Reading the interface between a nanobody and enamine/imine deaminase

The target, enamine/imine deaminase: MSQSDIQKYNTNEVMSAVTVFNHTVYLSGQVPNNTSLDIEGQTKEVLAKIDELLALANTDKSRLLSASLFIKNLDDFKTVNAIWIDWMQGHQTPSRATIQADLVNPDWLIEIAVIAAEK

The starting binder, a nanobody of 121 residues: QVQLVETGGGLVQPGGSLRLSCTASGFTIGLFAMNWVRQAPGKGLEWLSSIGFGNGGTTYADSVKGRFTISRDNAKNTLYLQMNSLQPDDTAVYFCARAALIRRKERLDYWGQGTQVTVSS

Structure prediction before any mutation:
């Protein structure tokens, strides 16, 4: 059995998009692709990217353990929450925290970081 | 369903410029490292440039450094190669390719069909 069993997918000089260790999948925080979209569009893009990365690690949102949501504007919370509820429909929800924060790019309205279990 | 389609090739005079585009479908281009590779007539594949996933950095082969610029527009799911100061030795078919880890090694797993660039007076 290898002592170095940390698997990383899609790595750059700053971070890895996916890290897998001890049956646990860690995603780097996901941000929108198209910053011209409103909060509904940006949230849907972020959640779709999370679906893509979980699939790359051979898991899915039914295995989510933890989610951290960072939103720029508190007024957006109800909209983000409604989209999250719809996205999670039919699955058990993870532990979750949501905070207001200015994000590194001022045009990002939302960032989401998740941790999941392997299948 | 993963597809990469290159456009923007053509005939250009020495010293000219071209901008190549590579539009991705079936995956989110910003989640992967993306590459440009070319094949000159009768020669093997030559790696030219990479851009890392997300806001990752860029790297270039010595043969094109300073003349070529790789970039990506995540909103359009499109990769670009700006080619300046083109010379006849740049004549080739240009491919975009997605990088993935396969058995702990980075490999180019999906390729476009390529676009022809011809530099000739």
């Amino acid at each position: 059995m290898s002592q170095s069993d940390i698997q990383k997918y899609n790595t750059n000089e700053v971070m890895s998009a996916v890290t897998v260790f001890n049956h646990t999948v860690y995603l780097s925080g996901q941000v929108p692709n198209n910053t011209s979209l409103d909060i509904e569009g940006q949230t849907k893009e972020v959640l779709a990217k999370i679906d893509e990365l979980l699939a790359l690690a051979n898991t899915d949102k039914s295995r989510l353990l933890s989610a951290s949501l960072f939103i720029k504007n508190l007024d957006d919370f109800k909209t983000v929450n409604a989209i999250w509820i719809d996205w999670m429909q039919g699955h058990q929800t993870p532990s979750r925290a949501t905070i207001q924060a200015d994000l590194v790019n001022p045009d990002w309205l939302i960032e989401i970081a998740v941790i999941a279990a392997e299948k | 369903q993963v597809q990469l389609v290159e456009t923007g090739g053509g005939l250009v005079q020495p010293g000219g410029s071209l901008r190549l585009s590579c539009t991705a479908s079936g995956f989110t281009i910003g989640l992967f490292a993306m590459n440009w590779v070319r094949q000159a007539p009768g020669k093997g594949l030559e790696w030219l440039s990479s851009i890392g996933f997300g806001n990752g950095g860029t790297t270039y082969a010595d043969s094109v450094k300073g003349r070529f610029t790789i970039s990506r527009d995540n909103a359009k799911n499109t990769l670009y190669l700006q080619m300046n100061s083109l010379q006849p030795d740049d004549t080739a078919v240009y491919f975009c390719a997605r990088a993935a880890l396969i058995r702990r090694k980075e490999r180019l797993d999906y390729w476009g069909q390529g676009t022809q660039v011809t530099v000739s007076s």

The starting design sits on a strand and loop around target N10 to A17, a helix carrying target K49, E52 and L53, and a loop with target N33 and N34. The nanobody's three binding loops are CDR1, CDR2 and CDR3. Numbering runs sequentially along each chain, without an antibody scheme, and every edit is in the binder. All structures and binding effects here are computational predictions, with no experimental measurements behind them.

Problem: Binder L31 in CDR1 rests against target K49, E52 and L53, and its backbone hydrogen-bonds to target N10. With the starting design as the baseline, what does L31I do?

Solution: Computed binding goes down, and no reliable pose emerges. Isoleucine branches closer to the backbone than leucine and may fit the helix less well.

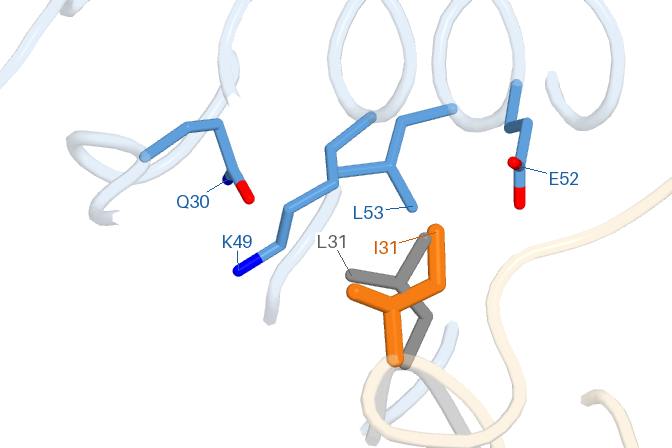
L31I near target Q30, K49, E52 and L53, with the old side chain gray, the new one orange and target residues blue. Dashes in these pictures mark polar contacts in a single prediction; the description keeps to bonds found in a majority of the models.

Problem: Binder T28 in CDR1 hydrogen-bonds to target E52 through both backbone and side chain. How does T28H fare?

Solution: The modelled interaction gets much weaker, and the pose is uncertain. A bulky imidazole probably cannot stand in for the short hydroxyl beside the glutamate.

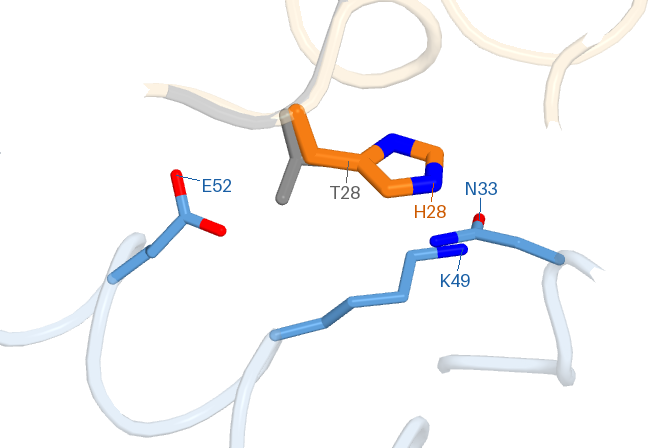
T28H laid onto the baseline pose, with target N33, K49 and E52.

Problem: What happens when L31Q places an amide where leucine meets target K49, E52 and L53?

Solution: This design is expected to be a much weaker binder. Its contacts are unresolved, but a polar group likely suits this largely hydrocarbon patch poorly.

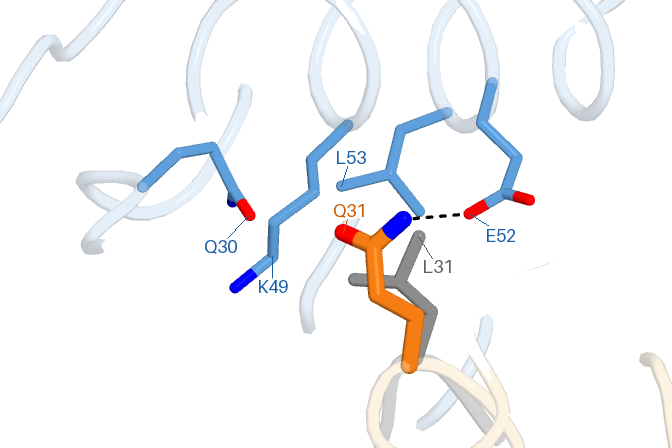
L31Q with target Q30, K49, E52 and L53.

Problem: Binder G56 in CDR2 only grazes target N12 and E13. What follows from G56H?

Solution: The edit is computed to be unfavorable and leaves no dependable pose. The loop may need glycine's backbone freedom, or may lack room for a side chain.

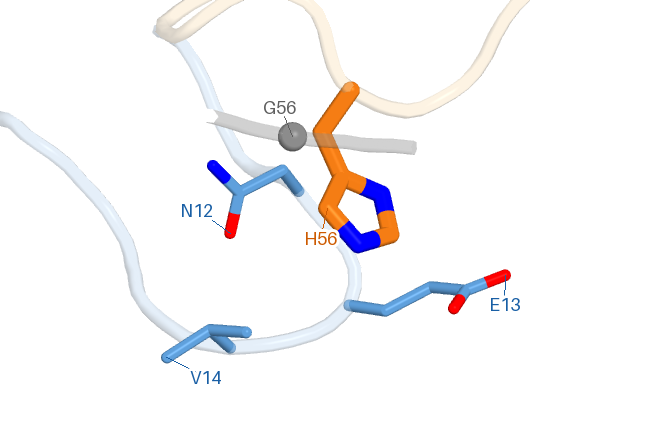
G56H with target N12, E13 and V14.

Problem: Binder R104 in CDR3 has marginal contact with target S4. Does R104L change anything?

Solution: Computed binding stays about level, and the edit is not kept. Leucine finds no consistent partner, suggesting that this side chain contributes little.

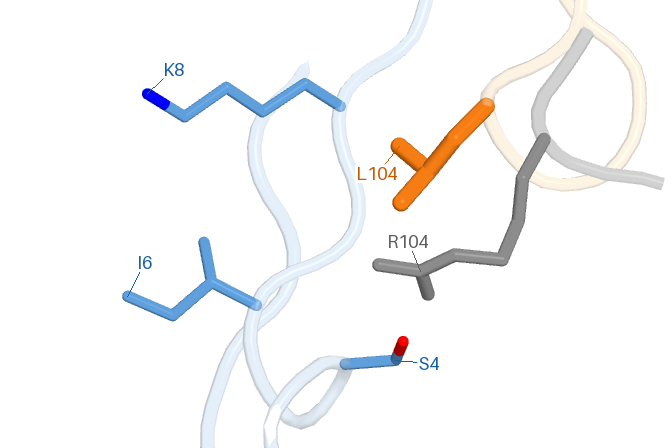
R104L with target S4, I6 and K8.

Problem: Binder F27 in CDR1 brushes target E52. What comes of adding a hydroxyl with F27Y?

Solution: The modelled interaction is essentially unchanged, so the baseline stands. Tyrosine touches E52 just as lightly, while binder F32 gains contact with target L56. The extra hydroxyl seems tolerated.

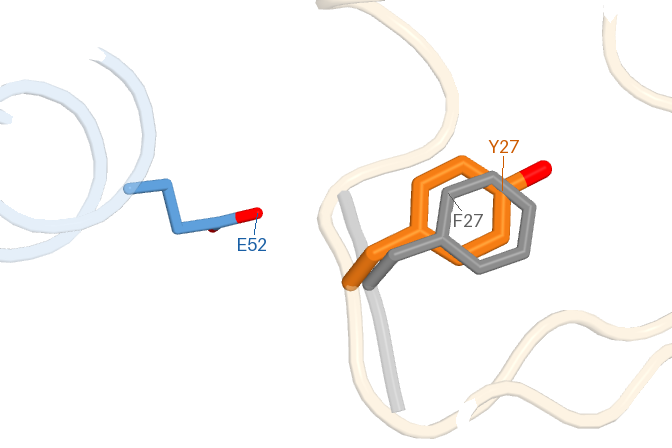
F27Y with target E52.

Problem: F27L removes the aromatic ring at that same light contact with target E52. What is the effect?

Solution: Computed binding drops, and the binder cannot be placed with confidence. So faint a contact hardly explains this; the ring may instead support the shape of CDR1.

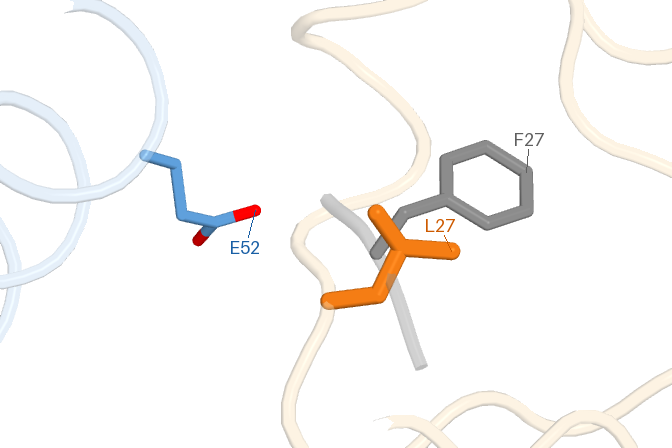
F27L with target E52.

Problem: G56E puts an acid where glycine skims target N12 and E13. How does it compare?

Solution: A weaker binder is expected, with no settled pose. Repulsion from target E13 is possible, but histidine also does poorly here, so losing glycine is the simpler inference.

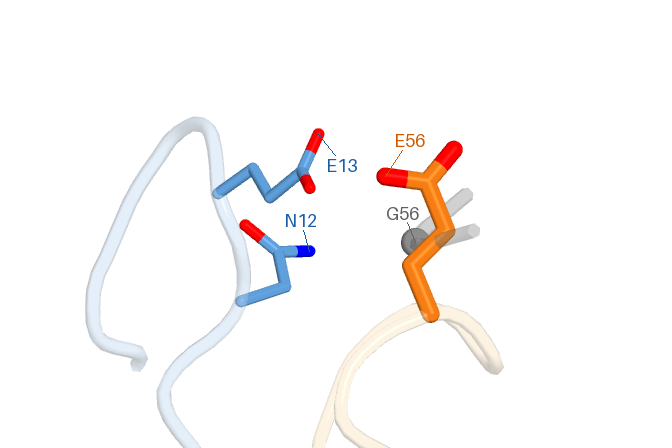
G56E with target N12 and E13.

Problem: What does L31W do by enlarging the side chain against target K49, E52 and L53?

Solution: Computed binding falls sharply, and no trustworthy pose remains. Tryptophan is probably too large. Together with isoleucine and glutamine, it suggests that the patch selects for shape as well as hydrophobicity.

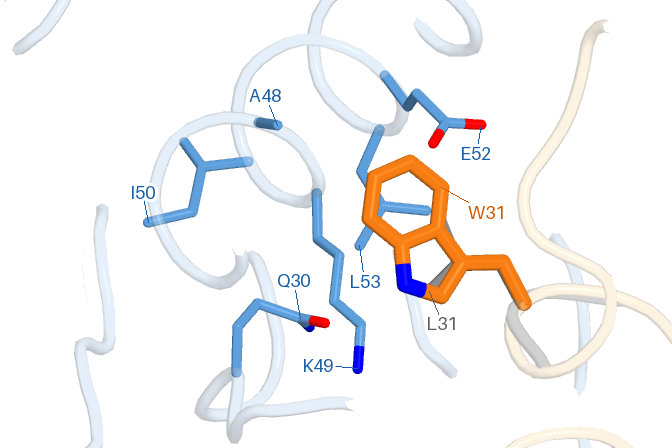
L31W laid onto the baseline pose, with target Q30, A48, K49, I50, E52 and L53.

Problem: Binder F32 in CDR1 lies against target N10. What is the result of F32G?

Solution: The modelled interaction gets weaker, and its geometry is unclear. Glycine removes the ring's packing surface and may also loosen the loop.

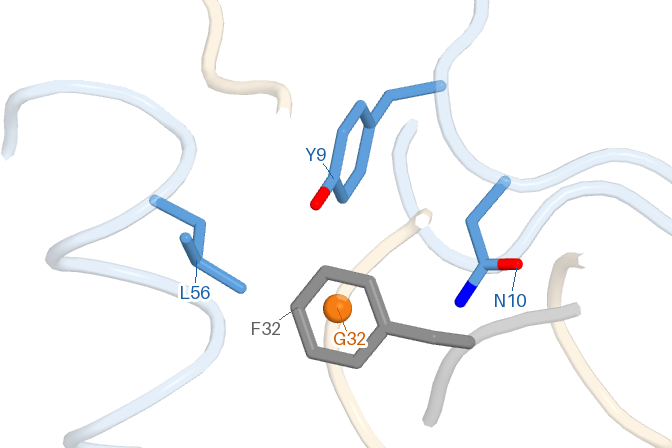
F32G with target Y9, N10 and L56.

Problem: Binder L101 in CDR3 makes only glancing contact with target K8 and Y9. How does L101Q fare?

Solution: Computed binding goes up greatly, and this design becomes the baseline. The glutamine side chain hydrogen-bonds to the backbone of target T11. Exposed backbone offers polar partners that leucine's side chain cannot use, which likely explains the gain.

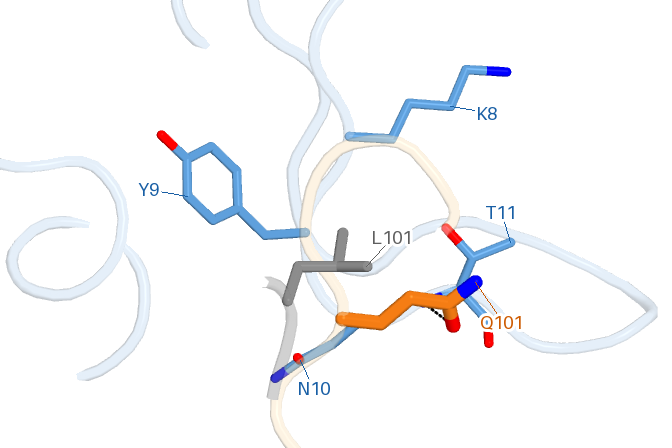
L101Q with target K8, Y9, N10 and T11.

Problem: With binder Q101 in place, F27 still only brushes target E52. What does F27L do now?

Solution: It is computed to be strongly unfavorable. Leucine keeps the faint contact, but binder F53 loses target S16, and binder G57 loses its backbone hydrogen bond to target E13. These effects in CDR2 fit a structural role for the ring.

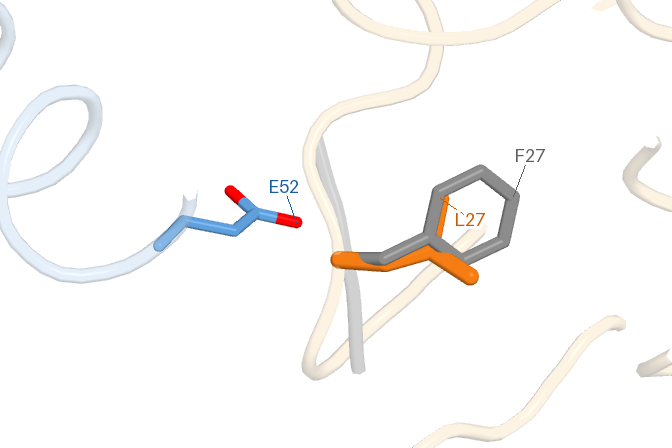
F27L in the Q101 design, with target E52.

Problem: Binder Q101 hydrogen-bonds to the backbone of target T11. What happens with Q101D?

Solution: The modelled interaction gets far weaker. The pose shifts, and aspartate lies against target Y9 without the T11 bond. It is shorter, charged and lacks a side-chain donor, any of which could spoil the match.

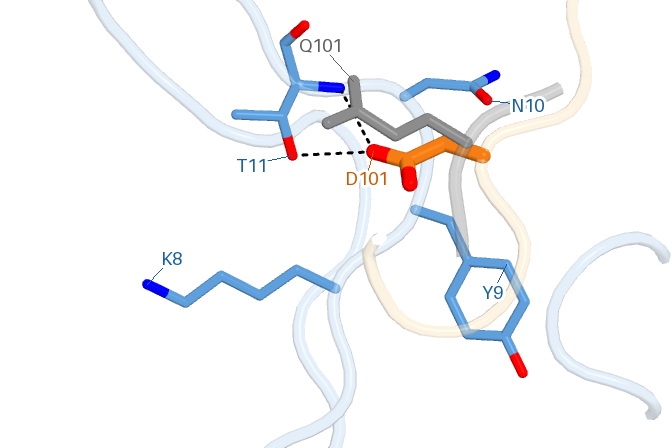
Q101D with target K8, Y9, N10 and T11.

Problem: In this baseline, binder T28 touches target K49 besides hydrogen-bonding to target E52. How does T28Y compare?

Solution: The design is expected to be a weaker binder. Tyrosine spreads over target E45, A48 and K49 and keeps the backbone bond to E52, but the side-chain bond disappears. Added packing apparently does not repay that loss.

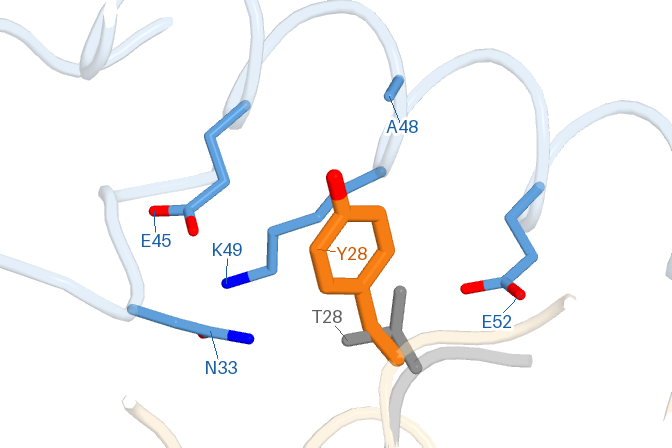
T28Y with target N33, E45, A48, K49 and E52.

Problem: Binder F53 in CDR2 covers target N10, T11, N12, M15, S16 and A17, and its backbone hydrogen-bonds to N12. What does F53N do?

Solution: Computed binding hardly moves, and F53 is retained. Asparagine still touches target N10, keeps the N12 bond and adds a hydrogen bond to the N10 backbone, while binder N55 gains contact with target V14. These gains may offset the lost ring.

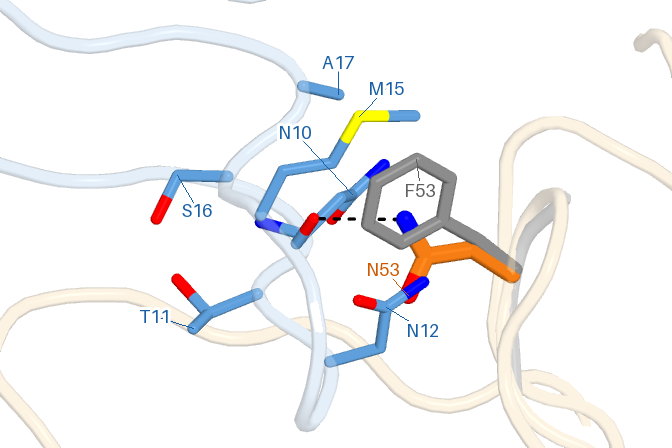
F53N with target N10, T11, N12, M15, S16 and A17.

Problem: Binder A100 in CDR3 scarcely reaches target N10. What follows from A100I?

Solution: The modelled interaction gets stronger, and the edit joins the baseline. Isoleucine meets target L56, although binder F32 loses contact with target N10. The larger side chain probably helps by burying hydrophobic surface on the helix.

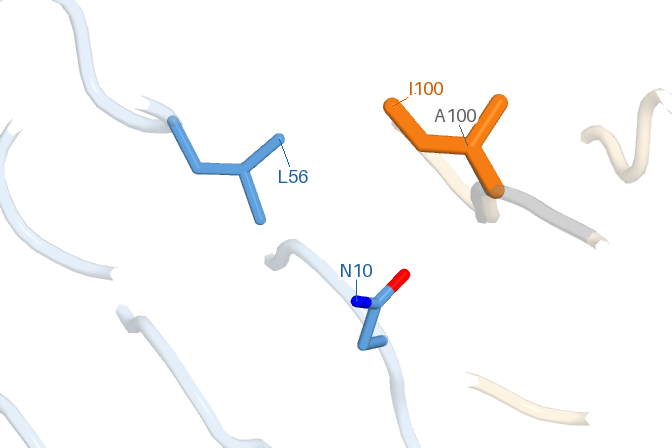
A100I with target N10 and L56.

Problem: Binder Q101 now hydrogen-bonds to target N10 through its backbone, and to the target T11 backbone through its side chain. What is the effect of Q101M?

Solution: Computed binding goes down. The backbone bonds to N10 persist and binder F32 regains its N10 contact, but the T11 bond is gone. Methionine has similar reach, so the amide appears to be what matters.

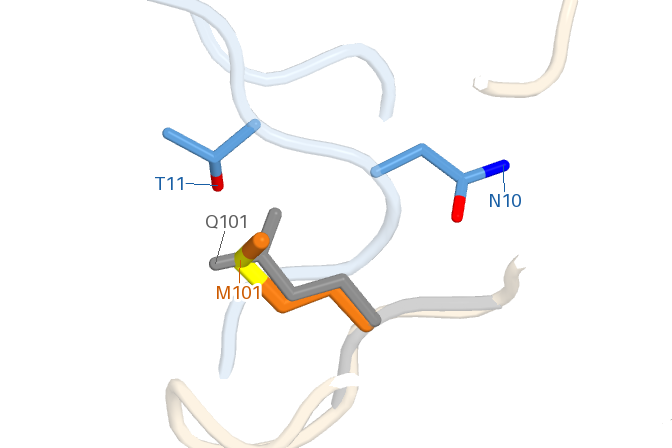
Q101M with target N10 and T11.

Problem: Binder R103 in CDR3 pairs backbone to backbone with target K8. How does R103N fare?

Solution: The edit is computed to be favorable and is carried forward. Asparagine preserves the pairing and adds a side-chain hydrogen bond to the K8 backbone. That bond likely helps, as may removing a positive charge near the lysine.

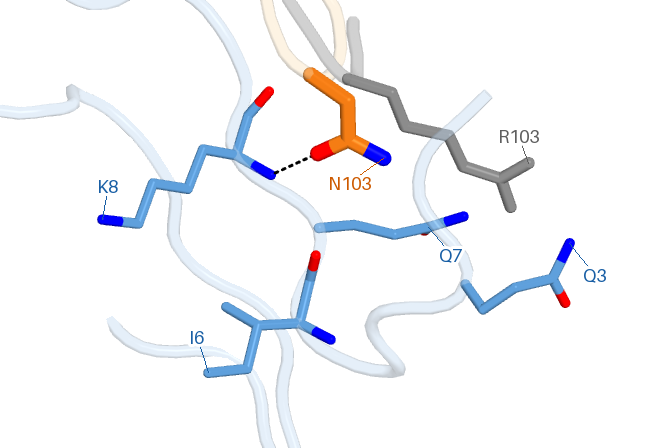
R103N with target Q3, I6, Q7 and K8.

The best design overall combines L101Q, A100I and R103N and is expected to be a much stronger binder than the start, with a confidently predicted interface.

Its sequence: QVQLVETGGGLVQPGGSLRLSCTASGFTIGLFAMNWVRQAPGKGLEWLSSIGFGNGGTTYADSVKGRFTISRDNAKNTLYLQMNSLQPDDTAVYFCARAIQINRKERLDYWGQGTQVTVSS

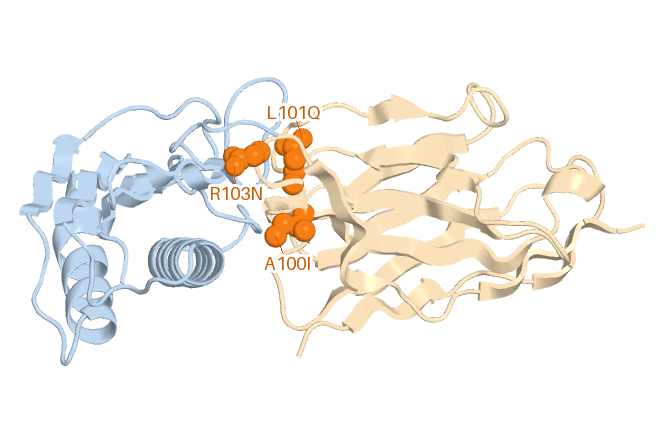
The whole final complex, with the target pale blue, the binder pale orange and side chains that differ from the start as orange spheres.

The predictions favor a binder that meets this target's exposed backbone with neutral amides and its helix with well-fitted hydrophobic groups. In CDR3, binder Q101 and N103 pair with the backbone of target N10 and K8, while their side chains bond to the backbone of target T11 and K8. Between them, binder I102 rests on target Y9. Leucine, methionine and aspartate are all less favored than glutamine at position 101.

At the helix, the predictions favor the small hydroxyl of binder T28 for target E52, binder L31 against target K49, E52 and L53, and binder F32 and I100 against target L56. In CDR2, position 53 accepts either a broadly packing phenylalanine or a hydrogen-bonding asparagine. Binder G57, N74 and A75 also contact the target, at E13, N33 and N34 respectively, but their preferences are untested.

The changes to avoid, by these predictions, are large rings at binder position 28, altered branching, polarity or bulk at 31, and removal of the side chain at 32. Light contact does not make a position free to change: the models also favor keeping an aromatic ring at binder position 27 and glycine at 56.